The binder covers a largely hydrophobic surface on an HTH arsR-type domain-containing protein from Actinomycetes. Part of that surface comes from a helix near the target's N terminus and the turn after it, and part from its leucine-rich C-terminal end. The binder is a 63-residue minibinder with two helices joined by a short loop. All structures and outcomes here are model predictions, untested by experiment.

Target: MQFQSPEEYKVEVFRALGDPIRLDIMSRMIHSEEVACTDLERILPVSKSTISYHIKVLSGAGLVHVRKEGRNYFYRARRDIIDEHLPGLQDLIDAPR

Starting design: SSMTREEQIAWLKKIYRFKRLGFELLERVYSSGKLSDEEAEELGEFIEFVIANALEKFRRAAQ

Co-folded model of the target and the binder:
């Protein structure tokens, strides 16, 4: 495991959010307490495997918690992590559509 | 319905405060020698992308 400074970690968060699909995913999670994988599959114009890839990137940056219940996947935004490291970001993502 | 003037000012302040924090981060990490020129440019592009998205949402909400 590689040591990262708090600033290097913030760089990873920006990289994780520098994609239109991932930013849309985060916006939906912030508006809802929990989002099912099947909900994202219905809404987003990408395959299930592409969604899984994007979730992996977000989870790897610590922005998303993944809960598995049987065959079903549920995603939550890690609001505590976002507020700690990038104060103000949640408000920007939570803006009305 | 449209945002009030006070709400518009508050939103713009949040957006530009976040922009400032992002570029302060970029400056510190780049000046420390931990980023190549290409990585610094990429990080700057990521920061601008996040800010541009927030400004777009603000413009739509203000209509």
């Amino acid at each position: 495991m590689q040591f990262q400074s708090p600033e290097e970690y913030k760089v990873e968060v920006f990289r994780a959010l520098g994609d239109p699909i991932r930013l849309d995913i985060m916006s939906r999670m912030i508006h809802s307490e929990e989002v099912a994988c099947t909900d994202l599959e219905r809404i987003l114009p990408v395959s299930k495997s592409t969604i899984s890839y994007h979730i992996k990137v977000l989870s790897g940056a610590g922005l998303v918690h993944v809960r598995k219940e049987g065959r079903n996947y549920f995603y939550r935004a890690r609001r505590d992590i976002i507020d700690e490291h990038l104060p103000g970001l949640q408000d920007l993502i939570d803006a009305p559509r | 319905s449209s945002m009030t003037r006070e709400e518009q000012i508050a939103w713009l302040k949040k957006i530009y405060r976040f922009k400032r924090l992002g570029f302060e981060l970029l400056e510190r990490v780049y000046s420390s020698g931990k980023l190549s020129d290409e990585e610094a440019e990429e990080l700057g592009e990521f920061i601008e992308f996040v800010i541009a998205n927030a400004l777009e949402k603000f413009r739509r909400a203000a209509q």

At the outset, the binder's L25, L43 and F46 gather around target F14, while its I15, F18 and A54 meet target L92. Salt bridges join binder K14 to target D91 and binder R28 to target E7. This design is the first reference, and only a variant that beats the reference replaces it.

The first trial, L25G, underperforms in silico. The leucine, in the binder's first helix, lies against target K10 and F14, and without it the model cannot place the binder reliably. Glycine probably leaves a gap over the aromatic ring and loosens the helix.

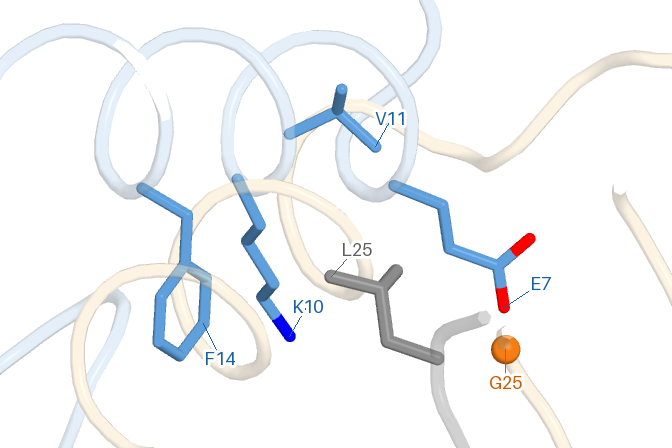
L25G laid onto the earlier pose beside target E7, K10, V11 and F14, with the old side chain gray, the new one orange and target residues blue. Dashes in these pictures mark polar contacts in a single prediction; a bond that most other predictions lack is treated as absent in the text.

V29E/I47L/N53I also underperforms, leaving the pose uncertain. The three original residues only graze target V11, F14 and L23, respectively. A charge beside V11 could be costly, but the swaps cannot be judged separately.

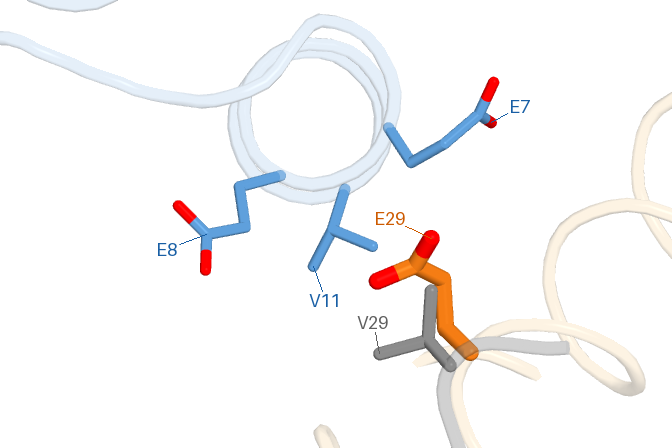
V29E near target E7, E8 and V11.

A62I makes no real difference in silico. Neither side chain, at the end of the second helix, keeps a contact with the target, so the extra bulk has nothing to rest on. Alanine stays.

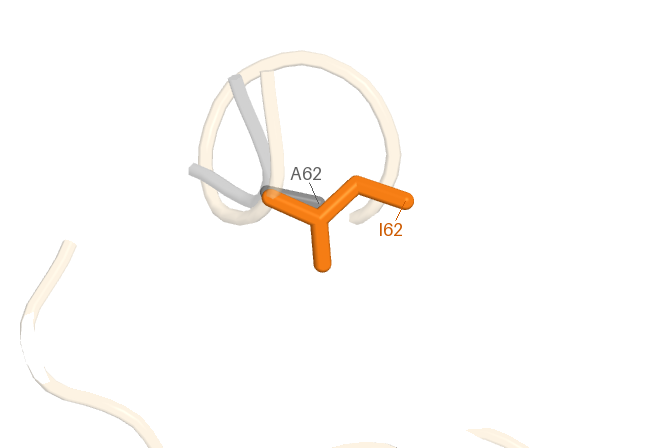
A62I, with no target residue close enough to draw.

With A54T, the design underperforms. Alanine in the second helix sits against target L92, and threonine yields no dependable pose. The spot may be too tight for a branched, partly polar side chain.

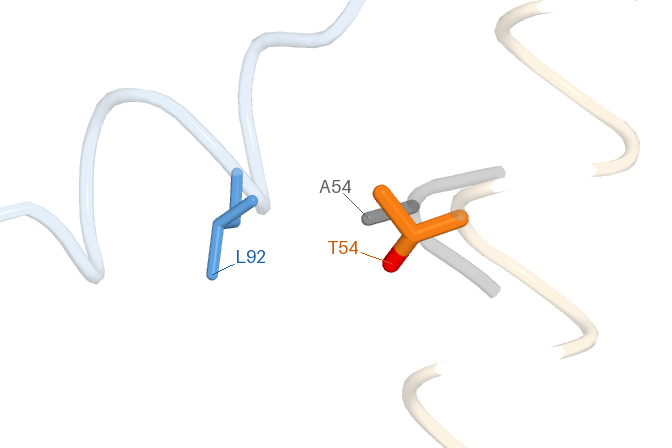
A54T beside target L92.

I15V/F18Y/K34E underperforms too, and its placement is unresolved. Binder I15 and F18 cover target L92, with F18 also reaching L89, while K34 in the loop brushes target S5 and E8. Less hydrophobic cover, a hydroxyl among leucines or an acid near E8 could each contribute.

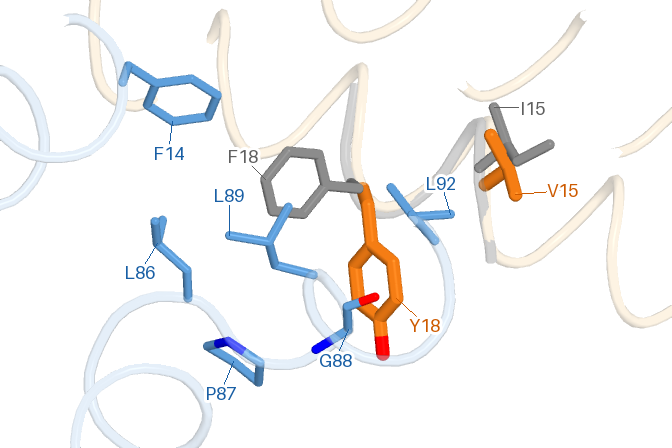
F18Y and I15V laid onto the earlier pose, near target F14, L89 and L92.

The model has W11K/F18V/L43F/A54W underperforming, again without a settled pose. All four positions carry contacts: W11 with target D91, L92 and A95, F18 with the two leucines, L43 with F14, and A54 with L92. Two aromatic rings go and two appear elsewhere, plausibly spoiling the fit.

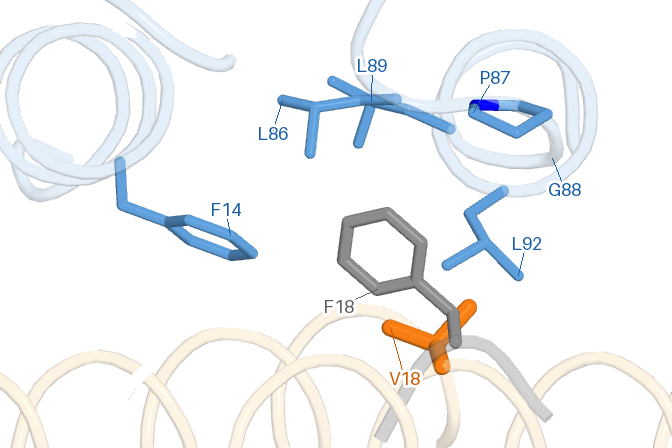
F18V laid onto the earlier pose, near target F14, L89 and L92.

S32E outperforms the reference in silico and replaces it. Neither residue holds a steady contact from the end of the first helix, and the glutamate even lies near the like charge of target E7. Elsewhere, binder M3 and A61 pick up target P96 and R97, and K57 gains a hydrogen bond to target S27, while I15 slips off L92. Any benefit appears indirect.

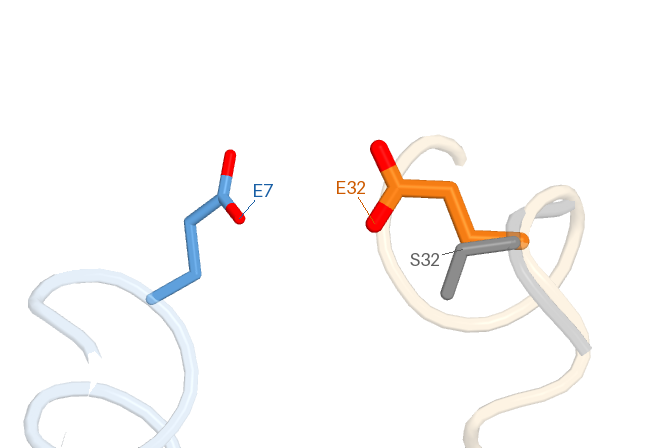
S32E near target E7.

L21A/F46N/K57R outperforms by a wide margin and becomes the reference. Position 21 has no lasting target contact either way. Binder F46 lies across target F14, R15 and G18, whereas asparagine keeps only F14, and binder E42 now forms a salt bridge with R15, perhaps because the ring has made room. R57 retains lysine's hydrogen bonds to target S27 and the I93 backbone, and its packing on A95, but approaches the positive R97. No single swap can take the credit.

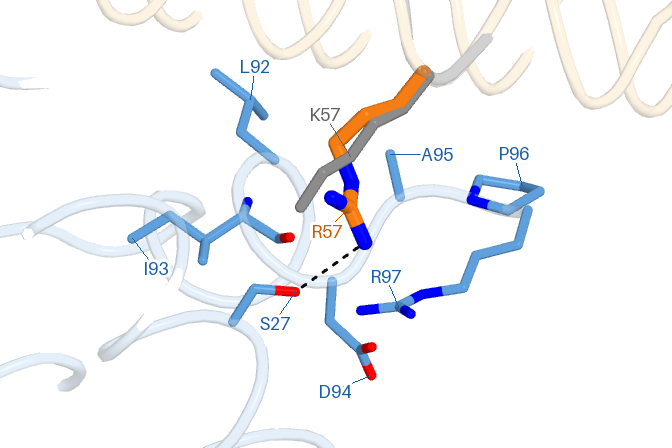
K57R among target S27, I93, A95 and R97.

R28K/E32I/L43M/R57K underperforms. K28 keeps the salt bridge to target E7, and K57 keeps its hydrogen bonds. Two like-charge encounters disappear, and binder K34 pairs with target E8. However, M43 holds only target V11 where leucine also held F14, and binder L25 loses F14 too. Uncovering that ring is a plausible cost.

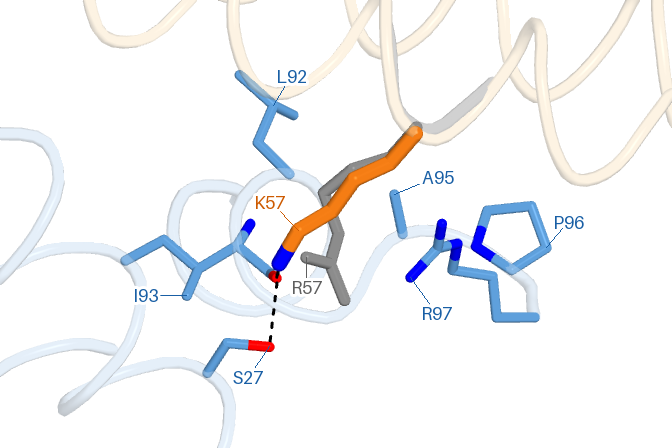
R57K beside target S27, I93, A95 and R97.

For N46F/A54M/F58M, the result is severe underperformance, with no trustworthy pose. Beforehand, N46 touches target F14, A54 touches L92, and F58 skims P96. Earlier designs accommodate phenylalanine at 46, which casts some suspicion on crowding at 54, though the trial does not isolate it.

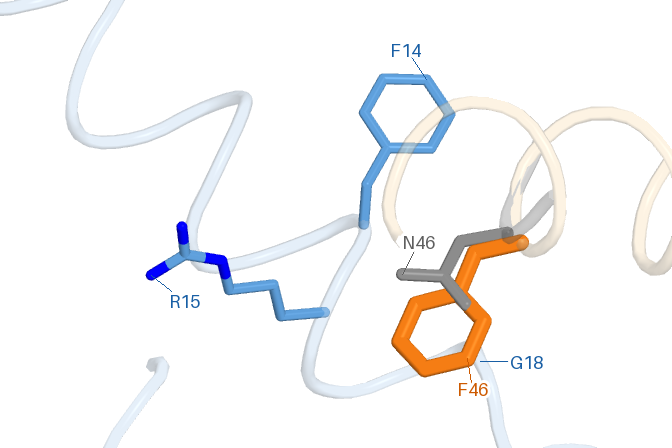
N46F near target F14, R15 and G18.

A61L performs about level with the reference and is not kept. Alanine rests on target P96 and R97, while leucine only grazes R97. This edge of the interface seems tolerant.

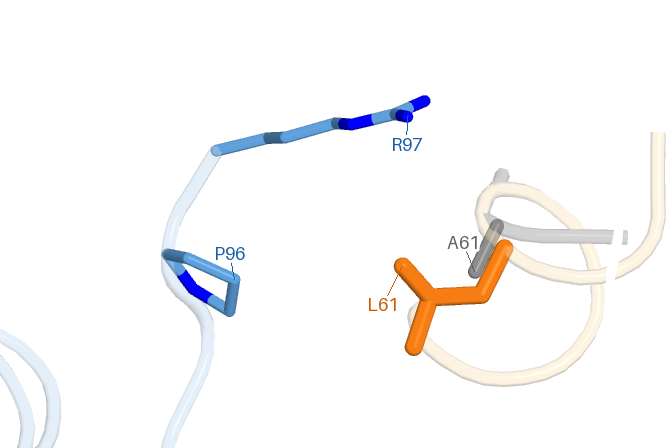
A61L beside target P96 and R97.

G22A leaves performance essentially unchanged, so glycine remains. The new methyl group in the first helix reaches target F14, which glycine does not steadily touch. It fits, but brings no clear gain.

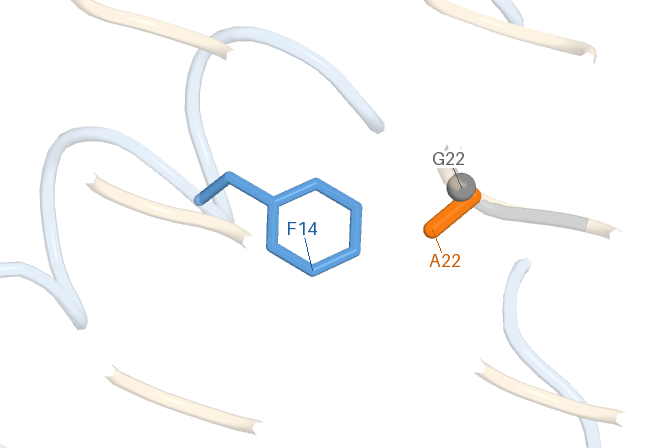
G22A beside target F14.

N46A/F49Y/I51M/R57A underperforms badly, and the model cannot settle on a complex. The swaps alter N46 against target F14, F49 over target G18, D19, P20 and L23, and I51 at the fringe of L92. Alanine at 57 also cannot make arginine's side-chain hydrogen bonds. Several of these changes may add up.

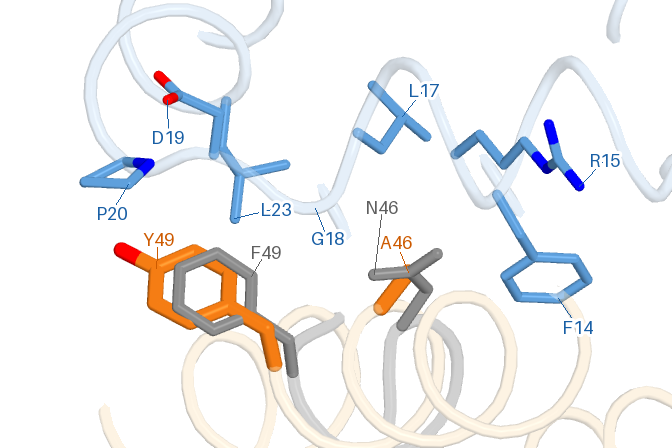
F49Y and N46A near target F14, G18, D19, P20 and L23.

Next, I15L/F18H/R60Q underperforms in silico. L15 only skims target L92, and Q60 gives up a faint contact with target R97. H18 keeps target G88 and L92 and hydrogen-bonds to D91, but loses phenylalanine's contacts with F14, L86 and L89. A polar bond seems poor compensation for a ring spanning both hydrophobic patches, although the other swaps may share the blame.

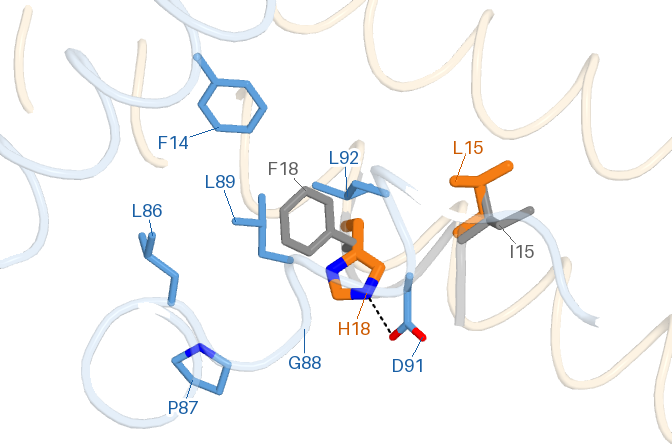
F18H and I15L among target F14, L86, L89, D91 and L92.

W11M/L25I/I47V/A61I likewise underperforms. M11 barely reaches target D91, where tryptophan covers D91, A95 and P96. I25 retains target K10 but loses E7 and F14. V47 still meets F14, and I61 keeps P96 but not R97. Binder L26 moves onto F14 as N46 leaves it, and E39 replaces E42 as the partner of target R15. The thinner packing overall may explain the result.

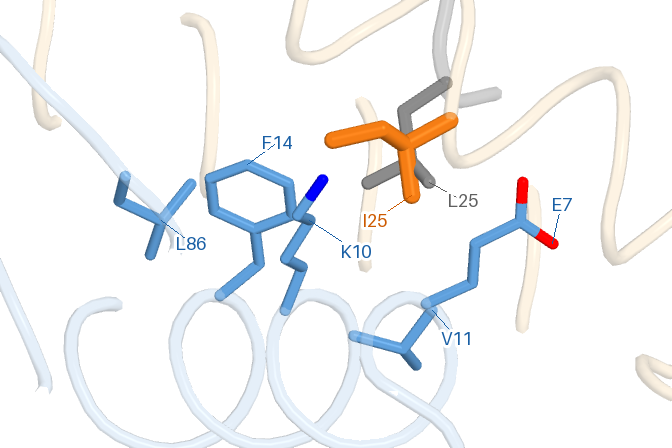
L25I near target E7, K10, V11 and F14.

On its own, F49Y underperforms. Tyrosine touches the same target residues as phenylalanine, G18, D19, P20 and L23, so the contacts do not explain the drop. The hydroxyl may be poorly accommodated near the acidic D19.

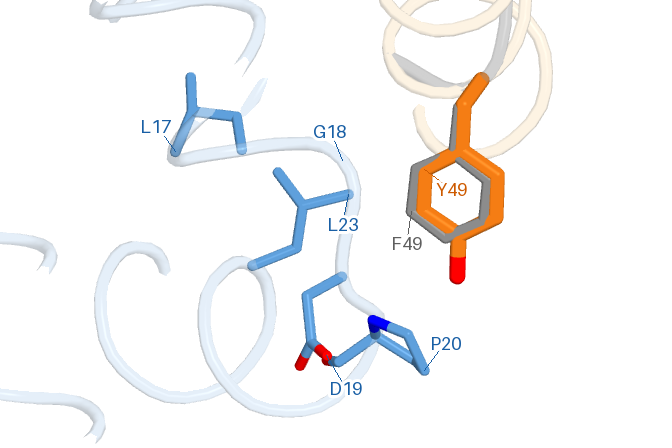
F49Y over target G18, D19, P20 and L23.

W11R/K13R/G22A/F49I outperforms the reference and is carried forward. R11 keeps only target A95 of tryptophan's partners, R13 stays off the interface, and A22 again meets target F14. I49 covers just target G18 and D19, while neighboring V50 gains L17 and L23, and binder F18 loses L86. The smaller residue at 49 may let the second helix settle closer. G22A was neutral alone, so the gain probably involves the other swaps.

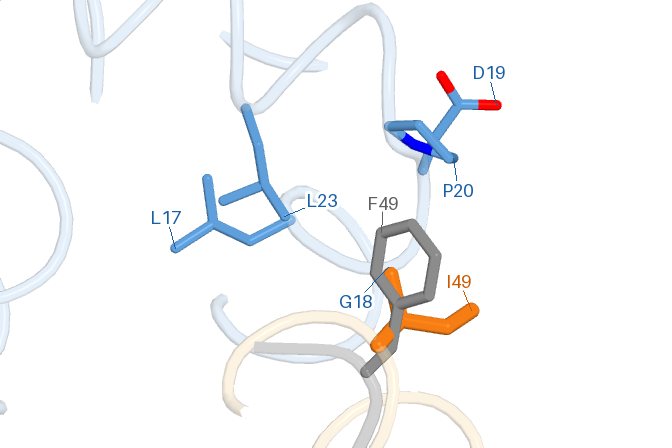
F49I beside target L17, G18, D19, P20 and L23.

That design, carrying S32E, L21A/F46N/K57R and W11R/K13R/G22A/F49I, is the best overall. It far outperforms the start in silico, and its interface is predicted with confidence.

Final design: SSMTREEQIARLRKIYRFKRAAFELLERVYSEGKLSDEEAEELGENIEIVIANALERFRRAAQ

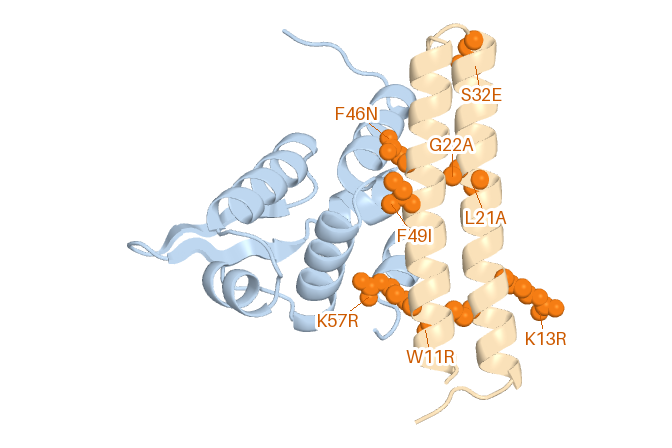
The final complex, with the target pale blue, the binder pale orange and side chains that differ from the start as orange spheres.

The predictions favor, above all, close hydrophobic cover of target F14 and L92. Binder F18 spans the two, and every variant replacing it fares worse, though always alongside other swaps. Around target F14, the preferred set is leucine at binder positions 25 and 43, isoleucine at 47 and valine at 50, with room for alanine at 22 and asparagine at 46. Against target L92, the model favors isoleucine at 15 and a small alanine at 54. At 49, isoleucine or phenylalanine suits the target's G18–D19 turn.

Polar contacts frame this core. Binder K14 pairs with target D91, R28 and K34 with E7, and E42 with R15, while a long basic residue at 57 hydrogen-bonds to target S27 and the C-terminal backbone. Glutamate at 32 is favored without a clear contact to explain it, and extra bulk at 61 or 62 brings nothing. The clearest things to avoid are glycine at 25, threonine or probably anything bulkier at 54, and tyrosine at 49.